Scientist: The target is a pyridine nucleotide-disulphide oxidoreductase family protein from Clostridiaceae: MIKEKVLDLANHISNKKRGSKNEIKATDPEYMILELVVTNEMAEVALCMEIRKKVTAKEIAPLCGKALEETTKRLLELAEAGVCFVNQVDGIDIFWYDTWVPGIMEMMVNNKKNVKKYPQIARAFEAYGRVR

The starting design is a three-helix minibinder: SDDEAERIVRLLFREMVRMLREFPPGSPEARRTIRLFRRVLRKLKEKYPNVDPEIYRQMEEALQ

The predicted pose of the binder on its target:
């Protein structure tokens, strides 16, 4: 069964729309990753956020039409899952996400220097290809 | 099918490696990516228990 709000989220954080020519489909890795770690309830909150826009739970709750307590819970779940970043400023949690889906990341990140400069990235790549 | 399950797991492993390459080690972005894929790996093992366990061991090693 497709998690419809999670599929919406996969498109949203990829800066795409369902129904468009370049939509993210349920067979794409962007959805497959999110579906494993995000519920529709979490996605409903994340859909009220915008890419790279830092927000508090207080700001997002009215946009989602949800109580502050529920909104806070979902944002913390999203951060714990690694979908959102969180940072605390003056005792207040600030949430945001960025594009991290592979297609968009490839277009935005073109710097081969990270592979050479940070050998653990190369080791992760080698471990993927290793046969035991 | 088992062949399709293995294809999906290998696809997501490839995407994990690509995402890890994007950011400096120890950056907030790299730490988020590792946190995400540790959860993804746990869920994949639950969903596809019959996939070759060596693939899962390699994913775990990459997340160290």

Where does it sit?

Colleague: Its first two helices cover a largely hydrophobic surface that includes the target's P29, M32, I33, L36, F85 and W100, and its first and third reach the target helix bearing A124 and Y128. All structures and binding changes here come from prediction rather than measurement. The best design so far serves as the parent for each mutation.

Scientist: Binder P28, in helix 2, grazes the target's F85. What does P28→E do?

Colleague: It is predicted to weaken binding. The glutamate rests against F85, but the pose shifts and helix 1 loses the target's Y128, which may outweigh the gain.

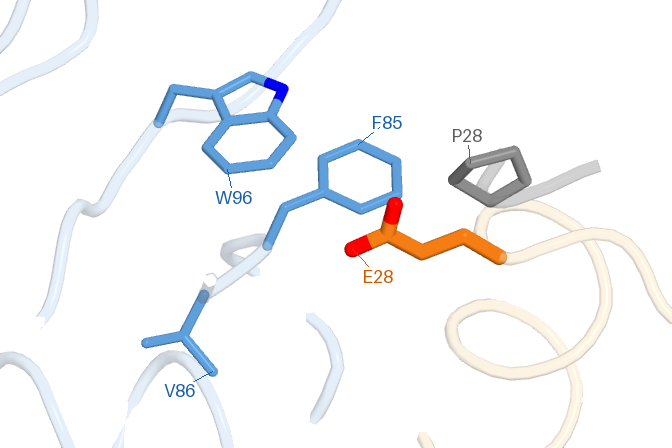
P28→E near target F85, V86 and W96, with the old side chain gray, the new one orange and target residues blue. Only one of the repeated predictions is pictured each time, with dashes for its possible hydrogen bonds; a bond that most other predictions lack is treated as absent in the text.

Scientist: And M19→E? That helix 1 methionine lies against the target's W100 and M105.

Colleague: The design is predicted to bind far worse, and has no reliable pose. Burying a charge against those nonpolar side chains is probably costly.

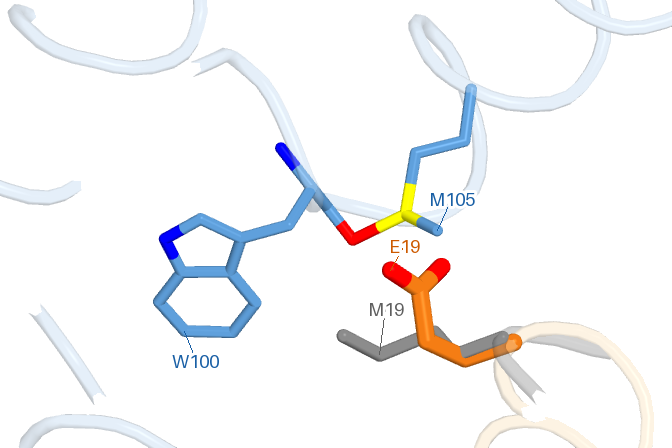
M19→E, overlaid on the parent's pose, with target W100 and M105.

Scientist: What about E22→A, F23→Y and P28→E together? E22 touches the target's M105, F23 skims it, and P28 skims F85.

Colleague: The combination is predicted to be beneficial and becomes the parent. A22 meets the target's P102 and forms a backbone hydrogen bond to N110, Y23 makes only light contacts, and E28 lies on F85. Since P28→E alone fares worse, the gain presumably needs one or both of its companions.

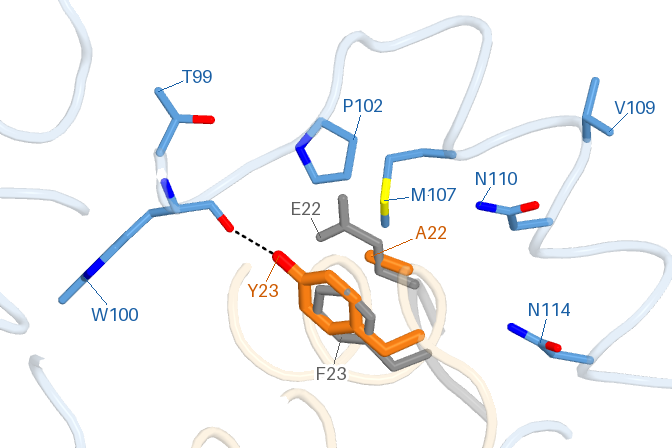
E22→A and F23→Y near target W100, P102, N110 and N114.

Scientist: Binder E29 also leans on the target's F85. How does E29→G fare?

Colleague: It is predicted to strengthen binding, so it is carried forward. Glycine hardly reaches F85, but binder F13 and V17 recover their contacts with the target's Y128 and F125. Removing a carboxylate beside both an aromatic ring and the new E28 may let the binder settle.

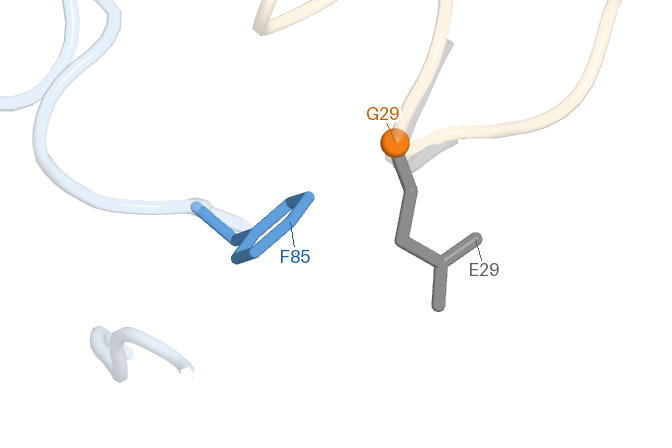
E29→G beside target F85.

Scientist: Binder L36, in helix 2, sits among the target's I33, G82 and W100. What happens with L36→Y?

Colleague: That is predicted to be highly damaging. Tyrosine also reaches the target's L34, V37 and V83, but the binder moves and its F13 comes off the target's A127 and Y128. The ring seems too bulky for this spot.

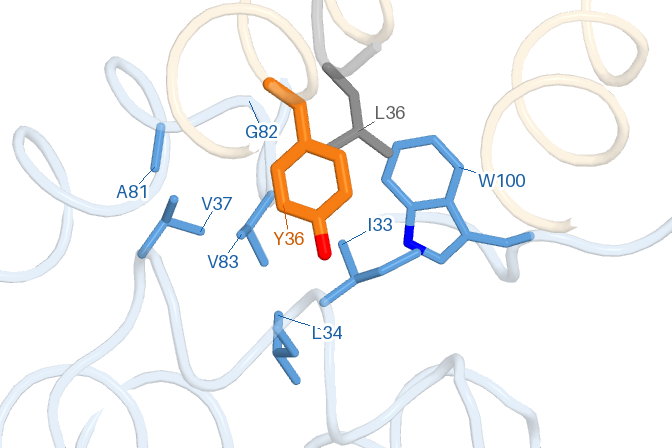
L36→Y among target I33, V37, G82 and W100.

Scientist: Take R18→E, A22→E and Q58→E. In this parent R18 and A22 have no steady contacts, while Q58, in helix 3, touches the target's A127 and V131 and hydrogen-bonds to R130.

Colleague: Together they are predicted to weaken binding greatly. E22 touches the target's P102, but E58 holds nothing steadily, and binder R10 loses its hydrogen bond to the target's V131 backbone. The added negative charge may be responsible, though no single mutation can be blamed.

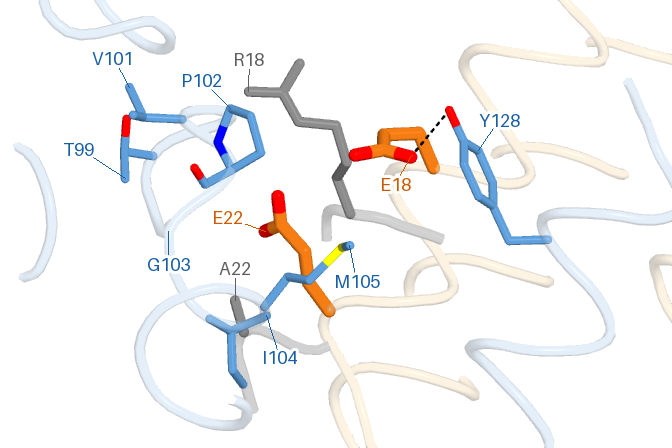
R18→E and A22→E near target P102, M105 and Y128.

Scientist: L11, in helix 1, rests on the target's P29. What of L11→Y?

Colleague: It is predicted to bind much worse. Tyrosine still meets P29, but the pose changes, and binder R10 and F13 both let go of the target's V131. The larger ring probably displaces helix 1.

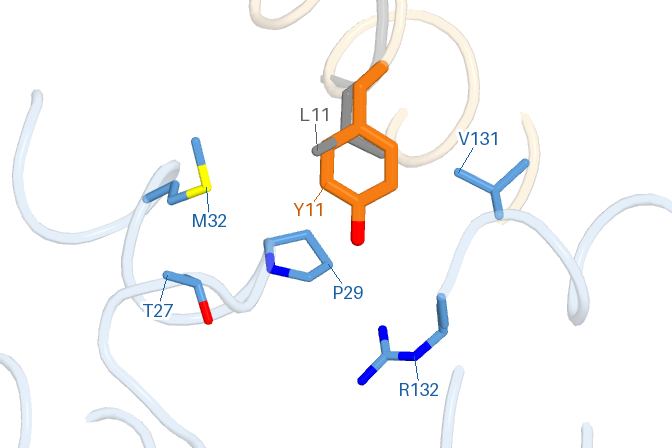
L11→Y, with the parent overlaid on the new pose, near target P29 and M32.

Scientist: The binder's C-terminal Q64 brushes the target's Q120 and R123. Does Q64→H matter?

Colleague: It is predicted to be neutral, and the parent stays. Histidine only brushes Q120, as suits a peripheral position. Binder E28 loses a hydrogen bond to the target's N87 at no apparent cost.

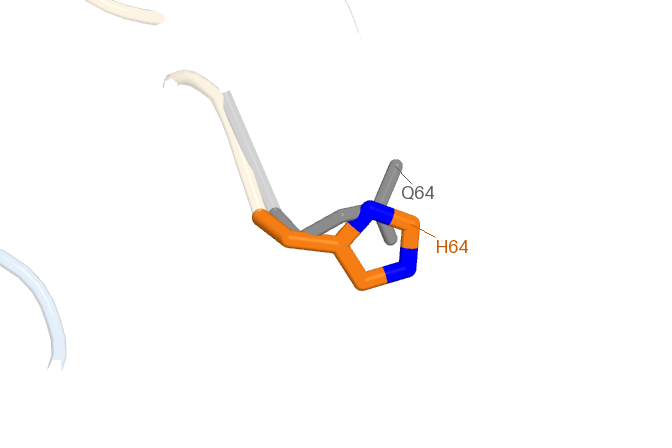
Q64→H, with no target residue near enough to draw.

Scientist: How about P24→M, V40→I and E54→Q? The loop proline lies on the target's Y118, V40 grazes the target's I33, L36 and V37, and E54 grazes V131.

Colleague: That set is predicted to be strongly deleterious. I40 and Q54 draw closer to the target's I33 and V131, while M24 scarcely reaches Y118. Losing the proline might loosen the loop, but the contacts don't explain so large a drop.

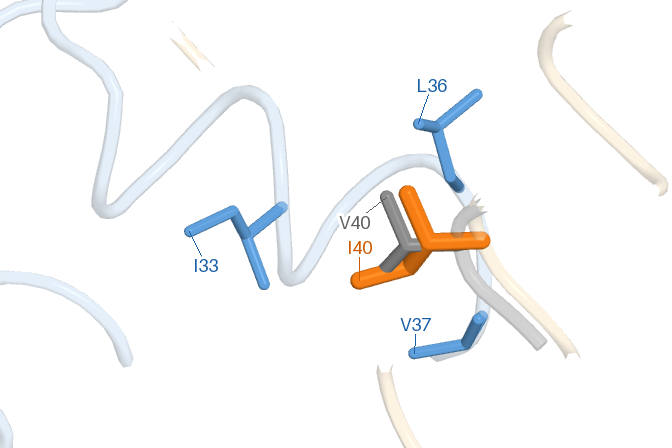
V40→I facing target I33, L36 and V37.

Scientist: Consider E15→D, P25→D and R35→I. E15 touches the target's P29, P25 touches Y118 and I121, and R35 lies on E80 and hydrogen-bonds to the A79 backbone.

Colleague: Binding is predicted to weaken sharply. D15 sits near the target's like-charged E30, D25 moves to K113, and I35 touches G82 but has no side-chain hydrogen bond to offer. Any of these could contribute.

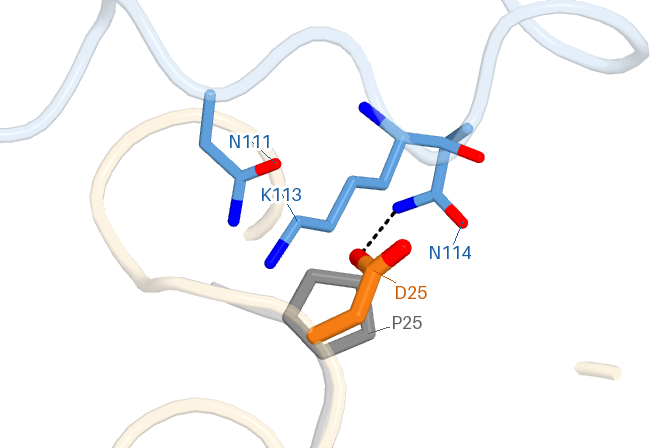
P25→D, with the parent overlaid on the new pose, near target N111, K113 and N114.

Scientist: What do I8→V, L12→F and F13→K do in helix 1? I8 contacts the target's M32, L12 contacts P29, M32 and I33, and F13 contacts A127, Y128 and V131.

Colleague: They are predicted to be very damaging. The pose shifts, V8 nearly loses M32, F12 trades P29 for the target's L36, and K13 finds no lasting partner. Together they probably spoil the helix's nonpolar fit.

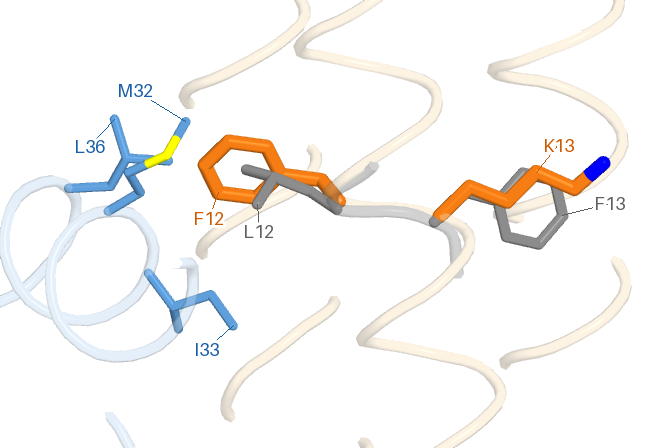
L12→F and F13→K, with the parent overlaid on the new pose, and target M32, I33 and L36.

Scientist: Binder K43, in helix 2, lies against the target's L36. And K43→I?

Colleague: This design is predicted to bind far worse. Isoleucine keeps that contact, but binder K47 loses its salt bridge to the target's E35, and binder R21 leaves I121. A branched side chain may fit less well than flexible lysine, though the local contact doesn't show why.

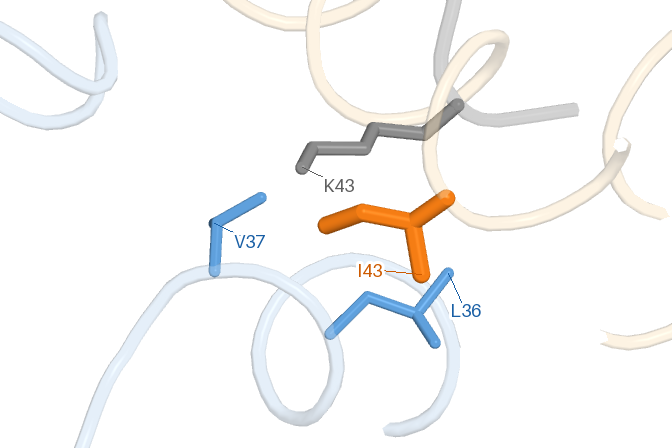
K43→I beside target L36 and V37.

Scientist: Binder R10 hydrogen-bonds to the backbone of the target's V131 and R132. What follows from R10→Q?

Colleague: It is predicted to weaken binding substantially. Glutamine makes no stable contact, and binder F13 and Q58 both lose the target's A127. Arginine's reach and charge likely help secure this edge.

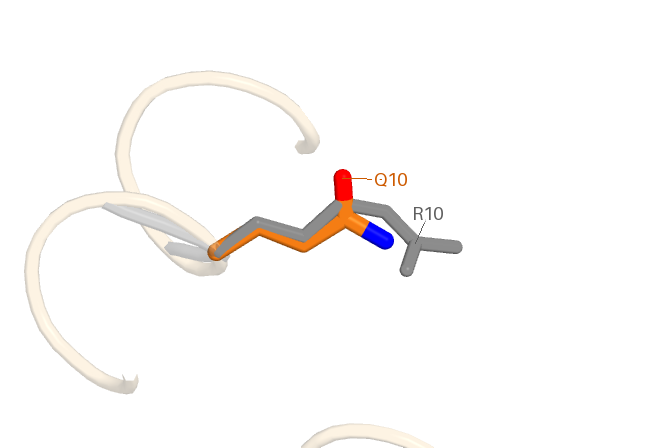
R10→Q, with the parent overlaid on the new pose and no target residue near enough to draw.

Scientist: How do Y23→F, Q58→E and A62→L fare? Y23 skims the target's I121, Q58 engages A127, R130 and V131, and A62 touches A124.

Colleague: They are predicted to be deleterious. F23 meets the target's P102, E58 hydrogen-bonds to Y128, and L62 spreads over Q120, I121 and A124. However, binder R10 and F13 lose the target's V131, which the new contacts apparently fail to offset.

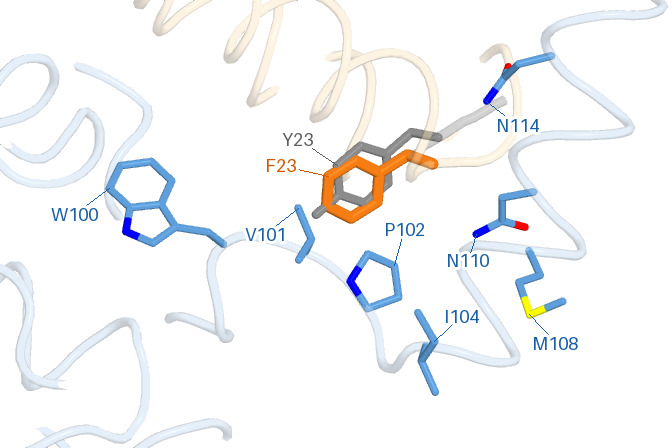
Y23→F near target W100, P102 and N114.

Scientist: R39, in helix 2, touches the target's V37 and A81 and forms a salt bridge with E80. What about R39→N?

Colleague: It is predicted to be advantageous, giving a new parent. Asparagine hydrogen-bonds to the backbone of the target's E80 and A81, and binder R35 gains contact with G82. A short amide seems to suit this helix end better than the long arginine, even without the salt bridge.

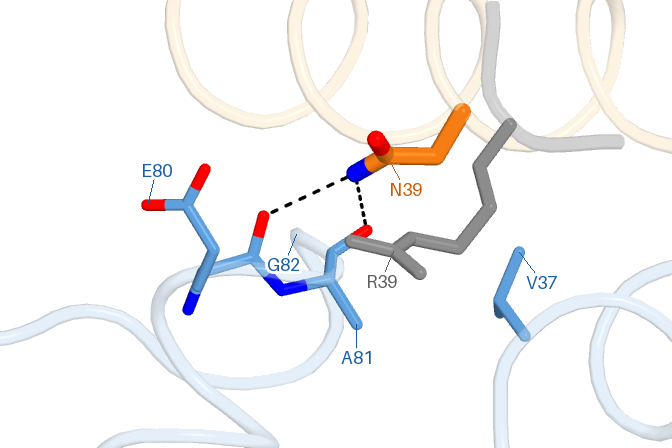
R39→N near target V37, E80, A81 and G82.

Scientist: Binder G29 has only a glancing contact with the target's F85. What does G29→Y do?

Colleague: It is predicted to be tolerated, with no clear gain, so glycine stays. Tyrosine lies against the target's F85, W96 and D98 and hydrogen-bonds to D98. With both residues acceptable, the earlier gain here probably comes from removing glutamate more than from making room.

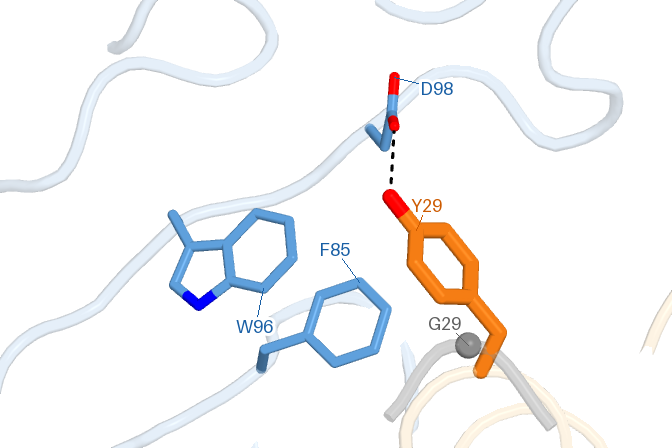
G29→Y near target F85, W96 and D98.

Scientist: Which design is best overall?

Colleague: The one carrying E22→A, F23→Y, P28→E, E29→G and R39→N. It has a confidently modelled interface and is predicted to bind far better than the start: SDDEAERIVRLLFREMVRMLRAYPPGSEGARRTIRLFRNVLRKLKEKYPNVDPEIYRQMEEALQ

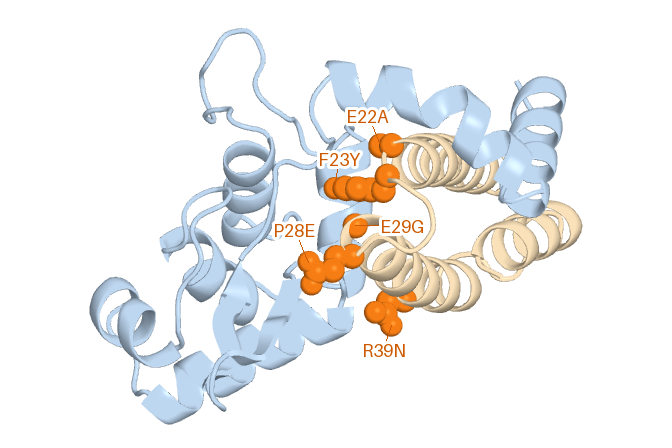
The final complex, with the target pale blue, the binder pale orange and the mutated side chains as orange spheres.

Scientist: So what does this target want from a binder?

Colleague: The predictions favor a close nonpolar fit: binder M19 on the target's W100, and leucine over tyrosine at binder positions 11 and 36, against the target's P29 and its I33, G82 and W100 patch. Binder I8, L12 and F13 also appear to carry the interface, though they are only changed together.

Around that core, they favor arginine at binder position 10 near the target's V131, asparagine at 39 against the E80 and A81 backbone, lysine over isoleucine at 43, and an uncharged residue at 29. Binder E28 is favored only alongside other mutations, and position 64 appears permissive.

They argue against a charge at 19, extra bulk in the core, and gaining local contacts at the price of pulling helix 1 away from the target's A127 to V131 stretch.